Reading an antibody interface on an FeS cluster biogenesis protein, one substitution at a time

The target is an FeS cluster biogenesis domain-containing protein from an unclassified member of the Dehalococcoidia.

Target sequence: MINVTEGAKKELERLLTTTVNWPEARLRLIDRGNGVLGMGVDIETPGDEIVEYEGKPVLVIEPRLANNQEGITLDVDETAGIVEIVIIEGARA

Starting antibody Fv (H: is the heavy chain, L: the light chain, each numbered sequentially): VH: EVQLVESGGGLVQPGGSLRLSCAASGYTENADETNWVRQAPGKGLEWVGWIFETSRVTTYAADFKRRFTFSLDTSKSTAYLQMNSLRAEDTAVYYCAKPVLILGSGNYNILVWGQGTLVTVSS VL: DIQMTQSPSSLSASVGDRVTITCSASQDIDKYLNWYQQKPGKAPKVLIYFASKLQSGVPSRFSGSGSGTDFTLTISSLQPEDFATYYCQQRSSPLSTFGQGTKVEIK

A model of the two together, with the target as the first chain:
Amino acid sequence: MINVTEGAKKELERLLTTTVNWPEARLRLIDRGNGVLGMGVDIETPGDEIVEYEGKPVLVIEPRLANNQEGITLDVDETAGIVEIVIIEGARA
Amino acid sequence: EVQLVESGGGLVQPGGSLRLSCAASGYTENADETNWVRQAPGKGLEWVGWIFETSRVTTYAADFKRRFTFSLDTSKSTAYLQMNSLRAEDTAVYYCAKPVLILGSGNYNILVWGQGTLVTVSS
Amino acid sequence: DIQMTQSPSSLSASVGDRVTITCSASQDIDKYLNWYQQKPGKAPKVLIYFASKLQSGVPSRFSGSGSGTDFTLTISSLQPEDFATYYCQQRSSPLSTFGQGTKVEIK
């Protein structure tokens, strides 16, 4: 299971409403290889882990990715003067 | 910066087939969504459809549903448009477009477009 | 299918003019509407998304408004580089559609 803080959920909802372009769209966590994670835009597929902010689905995570990355936390970091989604205690291979 | 390059256009006779490619280069955090849009010479934009990479969900405008097929090769960061049973009215520039979402950079491009590839259907 | 109707089909304007282009949807599309600019021989580019949000790198003289069925693109002070064709697109439905376009020409 990938943990997502309330701060990160809020930022994901903000990103969804400012970047995606139709109502069924969700952000999707993507494995870019070499231990790097990214975000894309997709719709829900059966078996996805669904992250919600205030009852609204904002992020979907493919089951294999959720299992491979068990124990990591998605959080926010505002230190650089911008809001970033960051990984904390990442379970690295 | 993400760039999209369409290829595979050319001259083809009515009833023929052609496969277009949309290759993404640069930073590849971009979305699973690929849109296909066409524009006949001197005409407006016409949406052909889209495909999502992970879900593999596709949607086609009605005129293309039985003749055009979207597919992906994720190992090459490439989307394909297979066009069959081509007609003269399919003559157009074909564009692919993808959202680009780069977290932490402040760079949000809701939809990045390629430069297009020309398909001419003529005897 | 959701029909998108732009008005006017074309217009002539001078540098410095305020330009307004409208787009009407055949049914409620909330704010799922984008505006694009296209110059001859070039790919379209996004100006406005979600009815009113300005794409990064687009000059602030461009603005969008509306929700539901009626939408407006405004250029507050037309510049030489703004002479182009403008399209609206709805993305409220899986079957996305474009307006027919509005050509903005030099007076």

The structures, and the effect of every sequence change, were inferred from a structure prediction model; nothing here was measured.

The first candidate carried H:Asp32Trp, in the first heavy-chain loop, CDR-H1. Predicted binding was essentially unchanged, and the starting design stayed the incumbent. H:Asp32 had sat near the target's Asp42, a like charge. The tryptophan packed on the target's Met39 and Gly40 instead, but the pose shifted and H:Glu29 lost its salt bridge to the target's Arg32. The gain and the loss may have roughly cancelled.

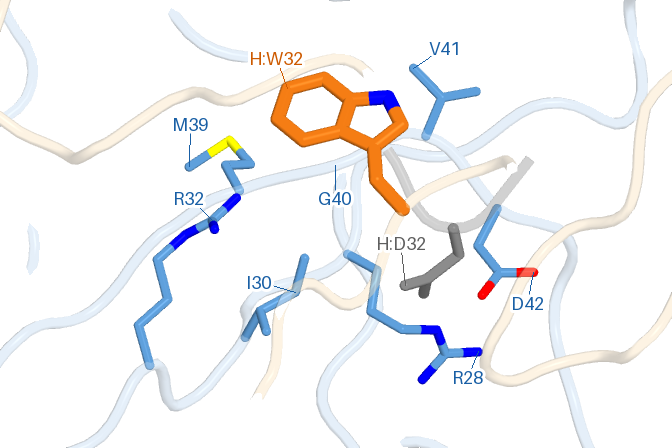
H:Asp32Trp near target residues Ile30, Met39, Val41 and Asp42, with the old side chain in gray, the new one in orange and the target's residues in blue. Dashes in these pictures mark polar contacts in a single prediction; the text counts only contacts that most of the models share.

Next came H:Glu29Tyr/L:Lys53Asn, in CDR-H1 and CDR-L2. Predicted binding held level, so the incumbent stayed. H:Glu29 had paired with the target's Arg32, opposite charges meeting; the tyrosine found no steady partner. L:53 made only marginal contact with the target either way. In a shifted pose, H:Leu101 and H:Leu103 formed backbone hydrogen bonds with the target's Met39 and Leu37, which may have made up for the lost salt bridge.

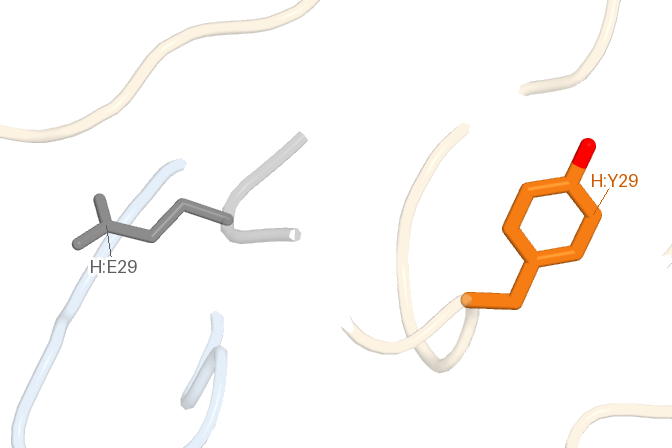
H:Glu29Tyr, with the old binder laid onto the new pose; no target residue is close enough to be drawn.

The next candidate combined H:Leu103Phe, in CDR-H3, with L:Tyr49Phe, in the light-chain framework. It was predicted to bind about as well as the incumbent, which was kept. H:Leu103 had packed on the target's Met39; the larger phenylalanine also reached the target's Gly38 and Ile85. L:Tyr49 had used its hydroxyl to hydrogen-bond the backbone of the target's Thr18, and phenylalanine has none to offer. Gain on one chain probably balanced loss on the other.

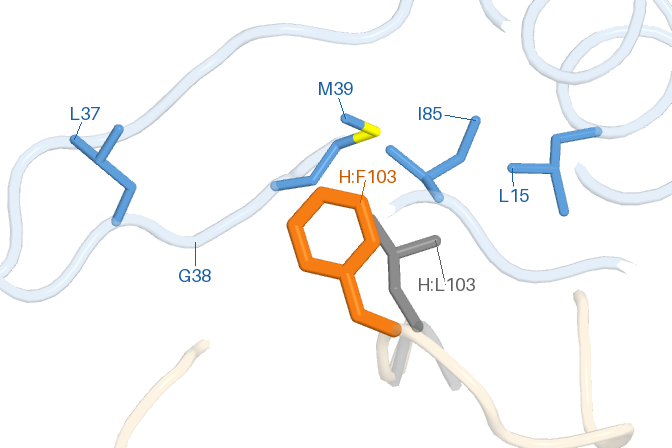
H:Leu103Phe beside target residues Leu37, Gly38, Met39 and Ile85.

Then three heavy-chain substitutions were made together: H:Glu29Phe/H:Thr54Ile/H:Val57Ala, the first in CDR-H1 and the others in CDR-H2. Predicted binding did not move, and the incumbent stood. H:Phe29 gave up the salt bridge to the target's Arg32. H:Ile54 still packed on the target's Arg28, and its backbone now hydrogen-bonded the target's Asp42. H:Ala57, though smaller, kept its contact with the target's Ile43. The group's individual effects cannot be separated.

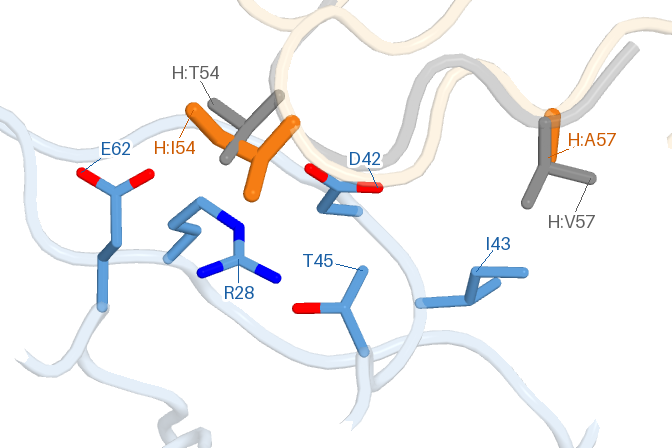
H:Thr54Ile and H:Val57Ala near target residues Arg28, Asp42, Ile43 and Glu62.

H:Tyr27Phe, at the start of CDR-H1, was tested alone. The model saw no real difference, and the incumbent remained. Neither side chain touched the target steadily, so removing a hydroxyl there probably had little to disturb.

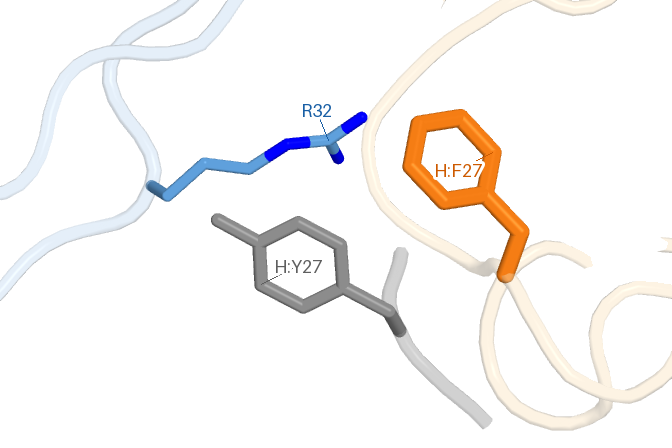
H:Tyr27Phe, with the target's Arg32.

Another triple followed: H:Asn30Met in CDR-H1, H:Ser55Asp in CDR-H2 and H:Ile110Tyr in CDR-H3. Predicted binding was weaker, and the incumbent was retained. H:Ser55 had hydrogen-bonded the target's Asp42 through both backbone and side chain, while H:Ile110 packed on the target's Thr19 and Val20. The model could not settle the variant into a reliable arrangement, so its contacts cannot be read. An aspartate facing the target's Asp42 would bring like charges together, a plausible contributor, though the three were never separated.

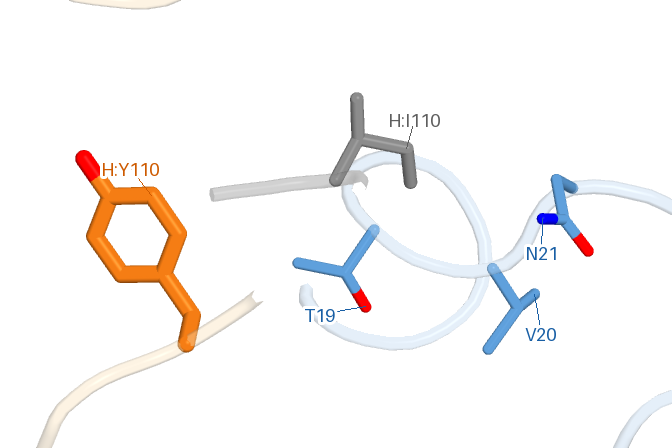
H:Ile110Tyr, with the variant laid onto the earlier design's pose, near target residues Thr19, Val20 and Asn21.

H:Tyr108Ser removed a large aromatic side chain from CDR-H3. Predicted binding was nonetheless about the same, and the incumbent was kept. The tyrosine had packed on the target's Leu15 and Thr19; the small serine touched nothing steadily. The pose shifted, and H:Leu101 and H:Leu103 picked up backbone hydrogen bonds to the target's Met39 and Leu37, which may have compensated.

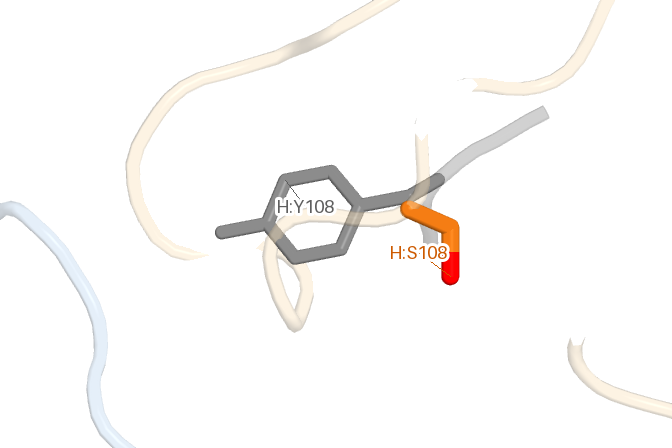
H:Tyr108Ser, with the old binder laid onto the new pose; no target residue is close enough to be drawn.

The next candidate paired two CDR-H2 substitutions, H:Phe52Asn/H:Ser55Trp. It was predicted to bind more weakly, leaving the incumbent in place. H:Phe52 had packed on the target's Trp22, Val41 and Asp42, next to H:Ser55 with its hydrogen bonds to Asp42. Again no dependable arrangement emerged. Swapping an aromatic for a small polar group may have cost greasy contact, but this pair alone cannot divide the blame.

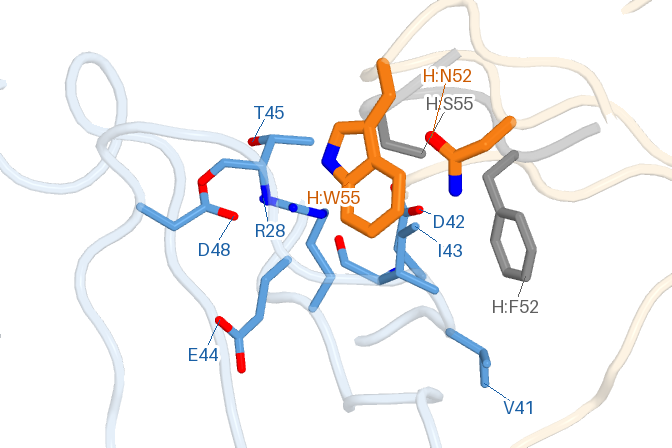
H:Phe52Asn and H:Ser55Trp, with the variant laid onto the earlier design's pose, near target residues Val41, Asp42, Ile43 and Thr45.

H:Pro99Ile/H:Ser105Pro changed two CDR-H3 positions that had made no steady contact. Predicted binding was stronger, and this candidate became the incumbent. H:Ile99 now packed on the target's Val20, and H:Pro105 on the target's Glu84. Beside it, H:Gly106 formed a backbone hydrogen bond with the target's Val83, and the side chain of H:Asn107 hydrogen-bonded the target's Glu11. The added contacts probably outweighed several lost by neighboring loop residues, but the two substitutions share the credit.

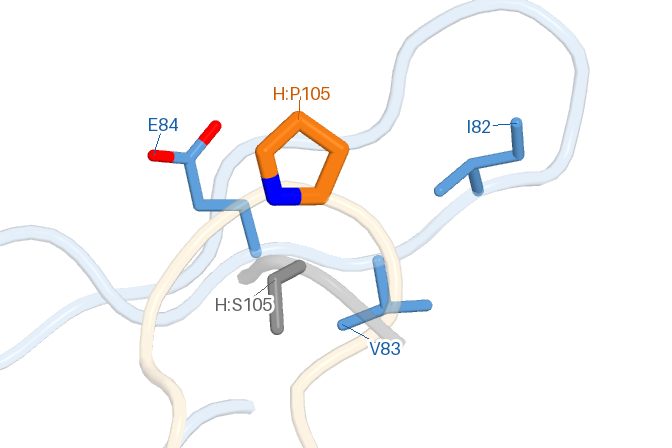
H:Ser105Pro, with the old binder laid onto the new pose, near target residues Ile82, Val83 and Glu84.

On this new background came H:Asn107Asp in CDR-H3, L:Tyr32Ser in CDR-L1 and L:Tyr49Trp in the light framework. The prediction was a tie, so the incumbent was not replaced. H:Asn107 had bonded the target's Glu11 and packed on Leu15, Glu84 and Ile85; H:Asp107 instead formed a salt bridge with the target's Arg14. L:Ser32 lost the tyrosine's packing on the target's Asn21, Trp22 and Pro23, and L:Trp49 only grazed Thr18. The new charge pair may have offset those losses.

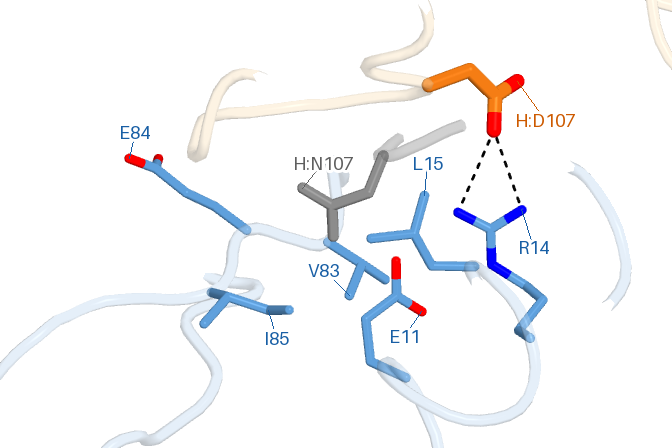
H:Asn107Asp near target residues Glu11, Arg14, Leu15 and Glu84.

H:Phe52Asn then returned, this time on its own. Predicted binding was weaker, and the incumbent stayed. The phenylalanine had packed on the target's Trp22, Asp42 and Ile43, while the asparagine made only faint contact with Val41 and Asp42. Here the loss belongs to this one position, probably because a small polar side chain cannot replace the aromatic surface.

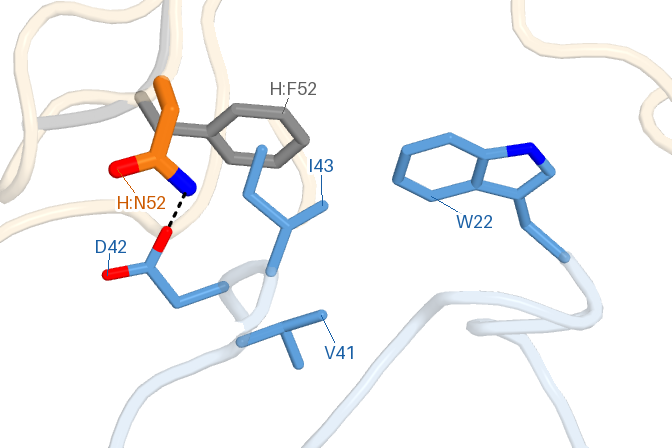
H:Phe52Asn near target residues Trp22, Val41, Asp42 and Ile43.

H:Leu101Ile, in CDR-H3, exchanged one greasy side chain for another of equal size but different branching. Predicted binding was stronger, making it the incumbent. H:Leu101 had packed on the target's Leu15 and Met39; H:Ile101 packed on Leu27, Met39, Gly40 and Val41. The different shape seems to suit this nonpolar patch better.

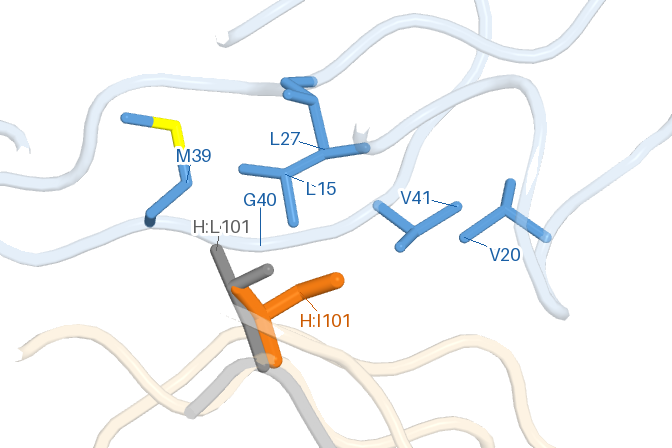
H:Leu101Ile near target residues Leu15, Leu27, Met39 and Val41.

L:Phe50Leu, in CDR-L2, was tried next. The model favored it with stronger predicted binding, and it was carried forward as the incumbent. The phenylalanine had packed on the target's Asn21, the leucine on Thr17. Elsewhere, H:Asn109 lost a hydrogen bond to the backbone of the target's Thr19, and H:Asp32 again sat near the like-charged Asp42. These contacts do not explain the improvement.

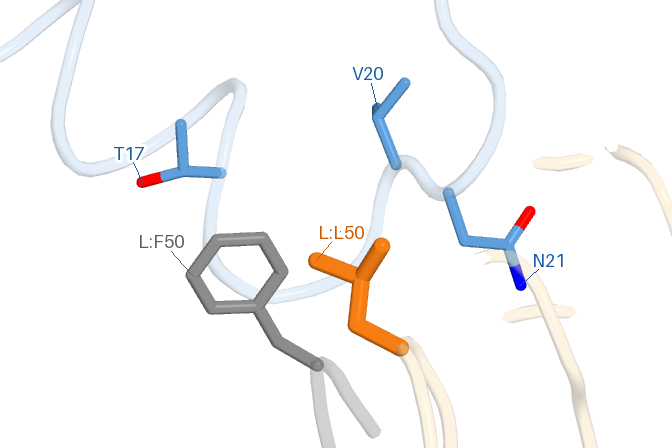
L:Phe50Leu near target residues Thr17, Val20 and Asn21.

H:Asn107Asp was now tested without companions. Predicted binding was weaker, and the incumbent was retained. The asparagine's bond to the target's Glu11 and its packing on Leu15 and Ile85 vanished, and the pose shifted. Unlike in the earlier combination, the aspartate found no salt bridge with Arg14; without one, a negative charge near the target's Glu11 is probably unwelcome.

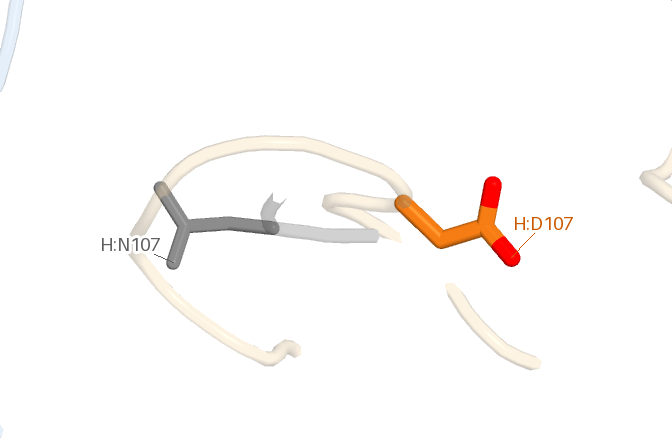
H:Asn107Asp, with the old binder laid onto the new pose; no target residue is close enough to be drawn.

The next candidate joined H:Thr54Tyr in CDR-H2, H:Asn109Ala in CDR-H3 and L:Leu50Phe, which restored the original CDR-L2 residue. Predicted binding was stronger, and the trio became the incumbent. H:Thr54 had packed on the target's Arg28 and Glu62; H:Tyr54 packed on Arg28 and Ile30 and hydrogen-bonded Glu62. H:Ala109 gave up hydrogen bonds to the target's Leu15 backbone and Thr19, and L:Phe50 returned to Asn21. The tyrosine's greater reach may have helped, but the trio was not dissected.

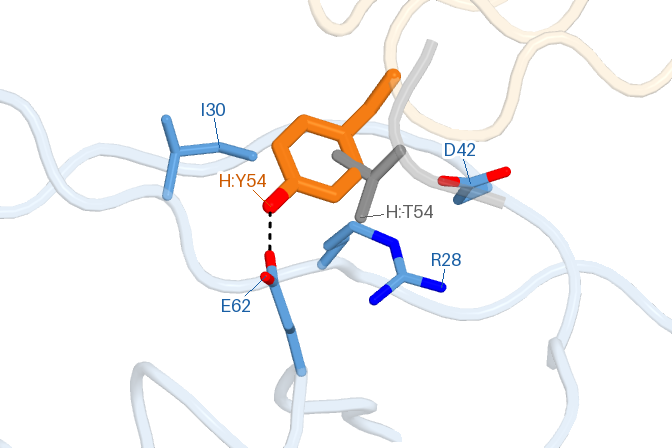
H:Thr54Tyr near target residues Arg28, Ile30, Asp42 and Glu62.

Two light-chain substitutions followed, L:Ser52Asn in CDR-L2 and L:Ser93Gly in CDR-L3. Predicted binding was weaker, so the incumbent held. Position 52 had no steady contact before or after, and position 93 merely brushed the target's Trp22 both times. Some heavy-chain packing disappeared, including H:Tyr54 on the target's Ile30, but the contacts give no clear reason why these changes would cause that.

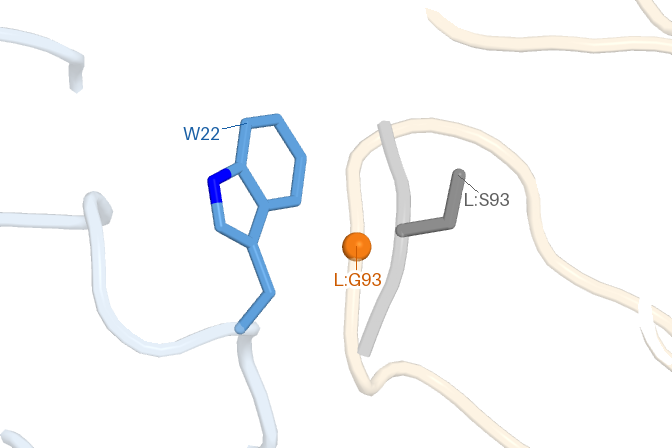
L:Ser93Gly near the target's Trp22.

H:Val100Ile added a little greasy bulk in CDR-H3. Predicted binding was unchanged, and the incumbent stayed. Neither side chain had a steady target contact, which probably explains the indifference.

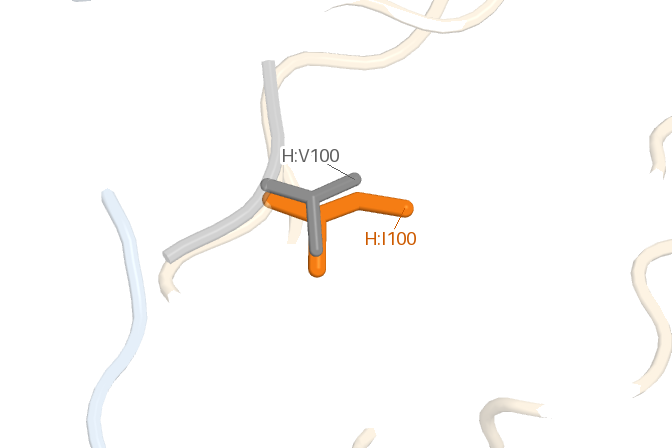
H:Val100Ile; no target residue is close enough to be drawn.

The overall best was therefore the candidate that brought in H:Thr54Tyr/H:Asn109Ala/L:Leu50Phe on top of the earlier gains. Its predicted binding is far stronger than the starting design's.

Best design: VH: EVQLVESGGGLVQPGGSLRLSCAASGYTENADETNWVRQAPGKGLEWVGWIFEYSRVTTYAADFKRRFTFSLDTSKSTAYLQMNSLRAEDTAVYYCAKIVIILGPGNYAILVWGQGTLVTVSS VL: DIQMTQSPSSLSASVGDRVTITCSASQDIDKYLNWYQQKPGKAPKVLIYFASKLQSGVPSRFSGSGSGTDFTLTISSLQPEDFATYYCQQRSSPLSTFGQGTKVEIK

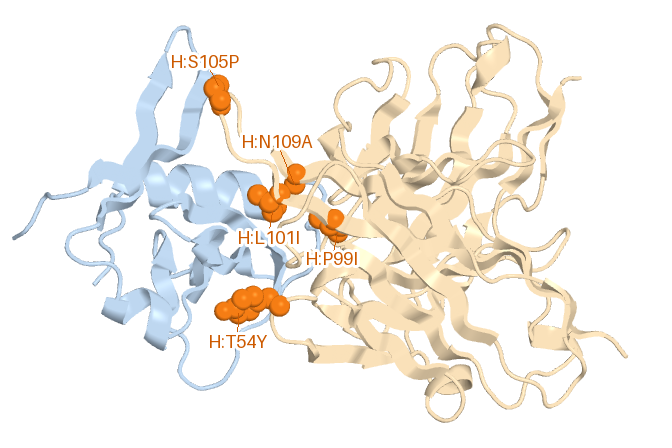
The whole final complex, with the target in pale blue, the binder in pale orange and the side chains that differ from the start as orange spheres.

What the predictions favor is a binder that sets greasy and aromatic side chains against the target's nonpolar strand surface, with polar groups matched to the charges around it. H:52 needs an aromatic: asparagine there was worse alone as well as in company. H:101 favors isoleucine, against the target's Leu27, Met39 and Val41. Isoleucine at H:99 and proline at H:105 came as a successful pair, so their separate worth is unknown. Tyrosine at H:54 looks useful beside Arg28 and Glu62, though it too arrived with others.

H:107 favors asparagine, which can bond the target's Glu11. Aspartate was worse alone and only broke even in a combination where it met Arg14. Small serine at H:55 suits the target's Asp42; aspartate and tryptophan both appeared in weaker candidates, but never alone. The salt bridge from H:Glu29 to the target's Arg32 seems dispensable, since two combinations without it held level. H:27, H:100 and H:108 tolerated the single changes tried. L:50 remains open, because leucine helped alone, yet phenylalanine returned within a better trio. Above all, the predictions advise against trading away the aromatic at H:52 or placing an unpaired acid beside the target's own acidic residues.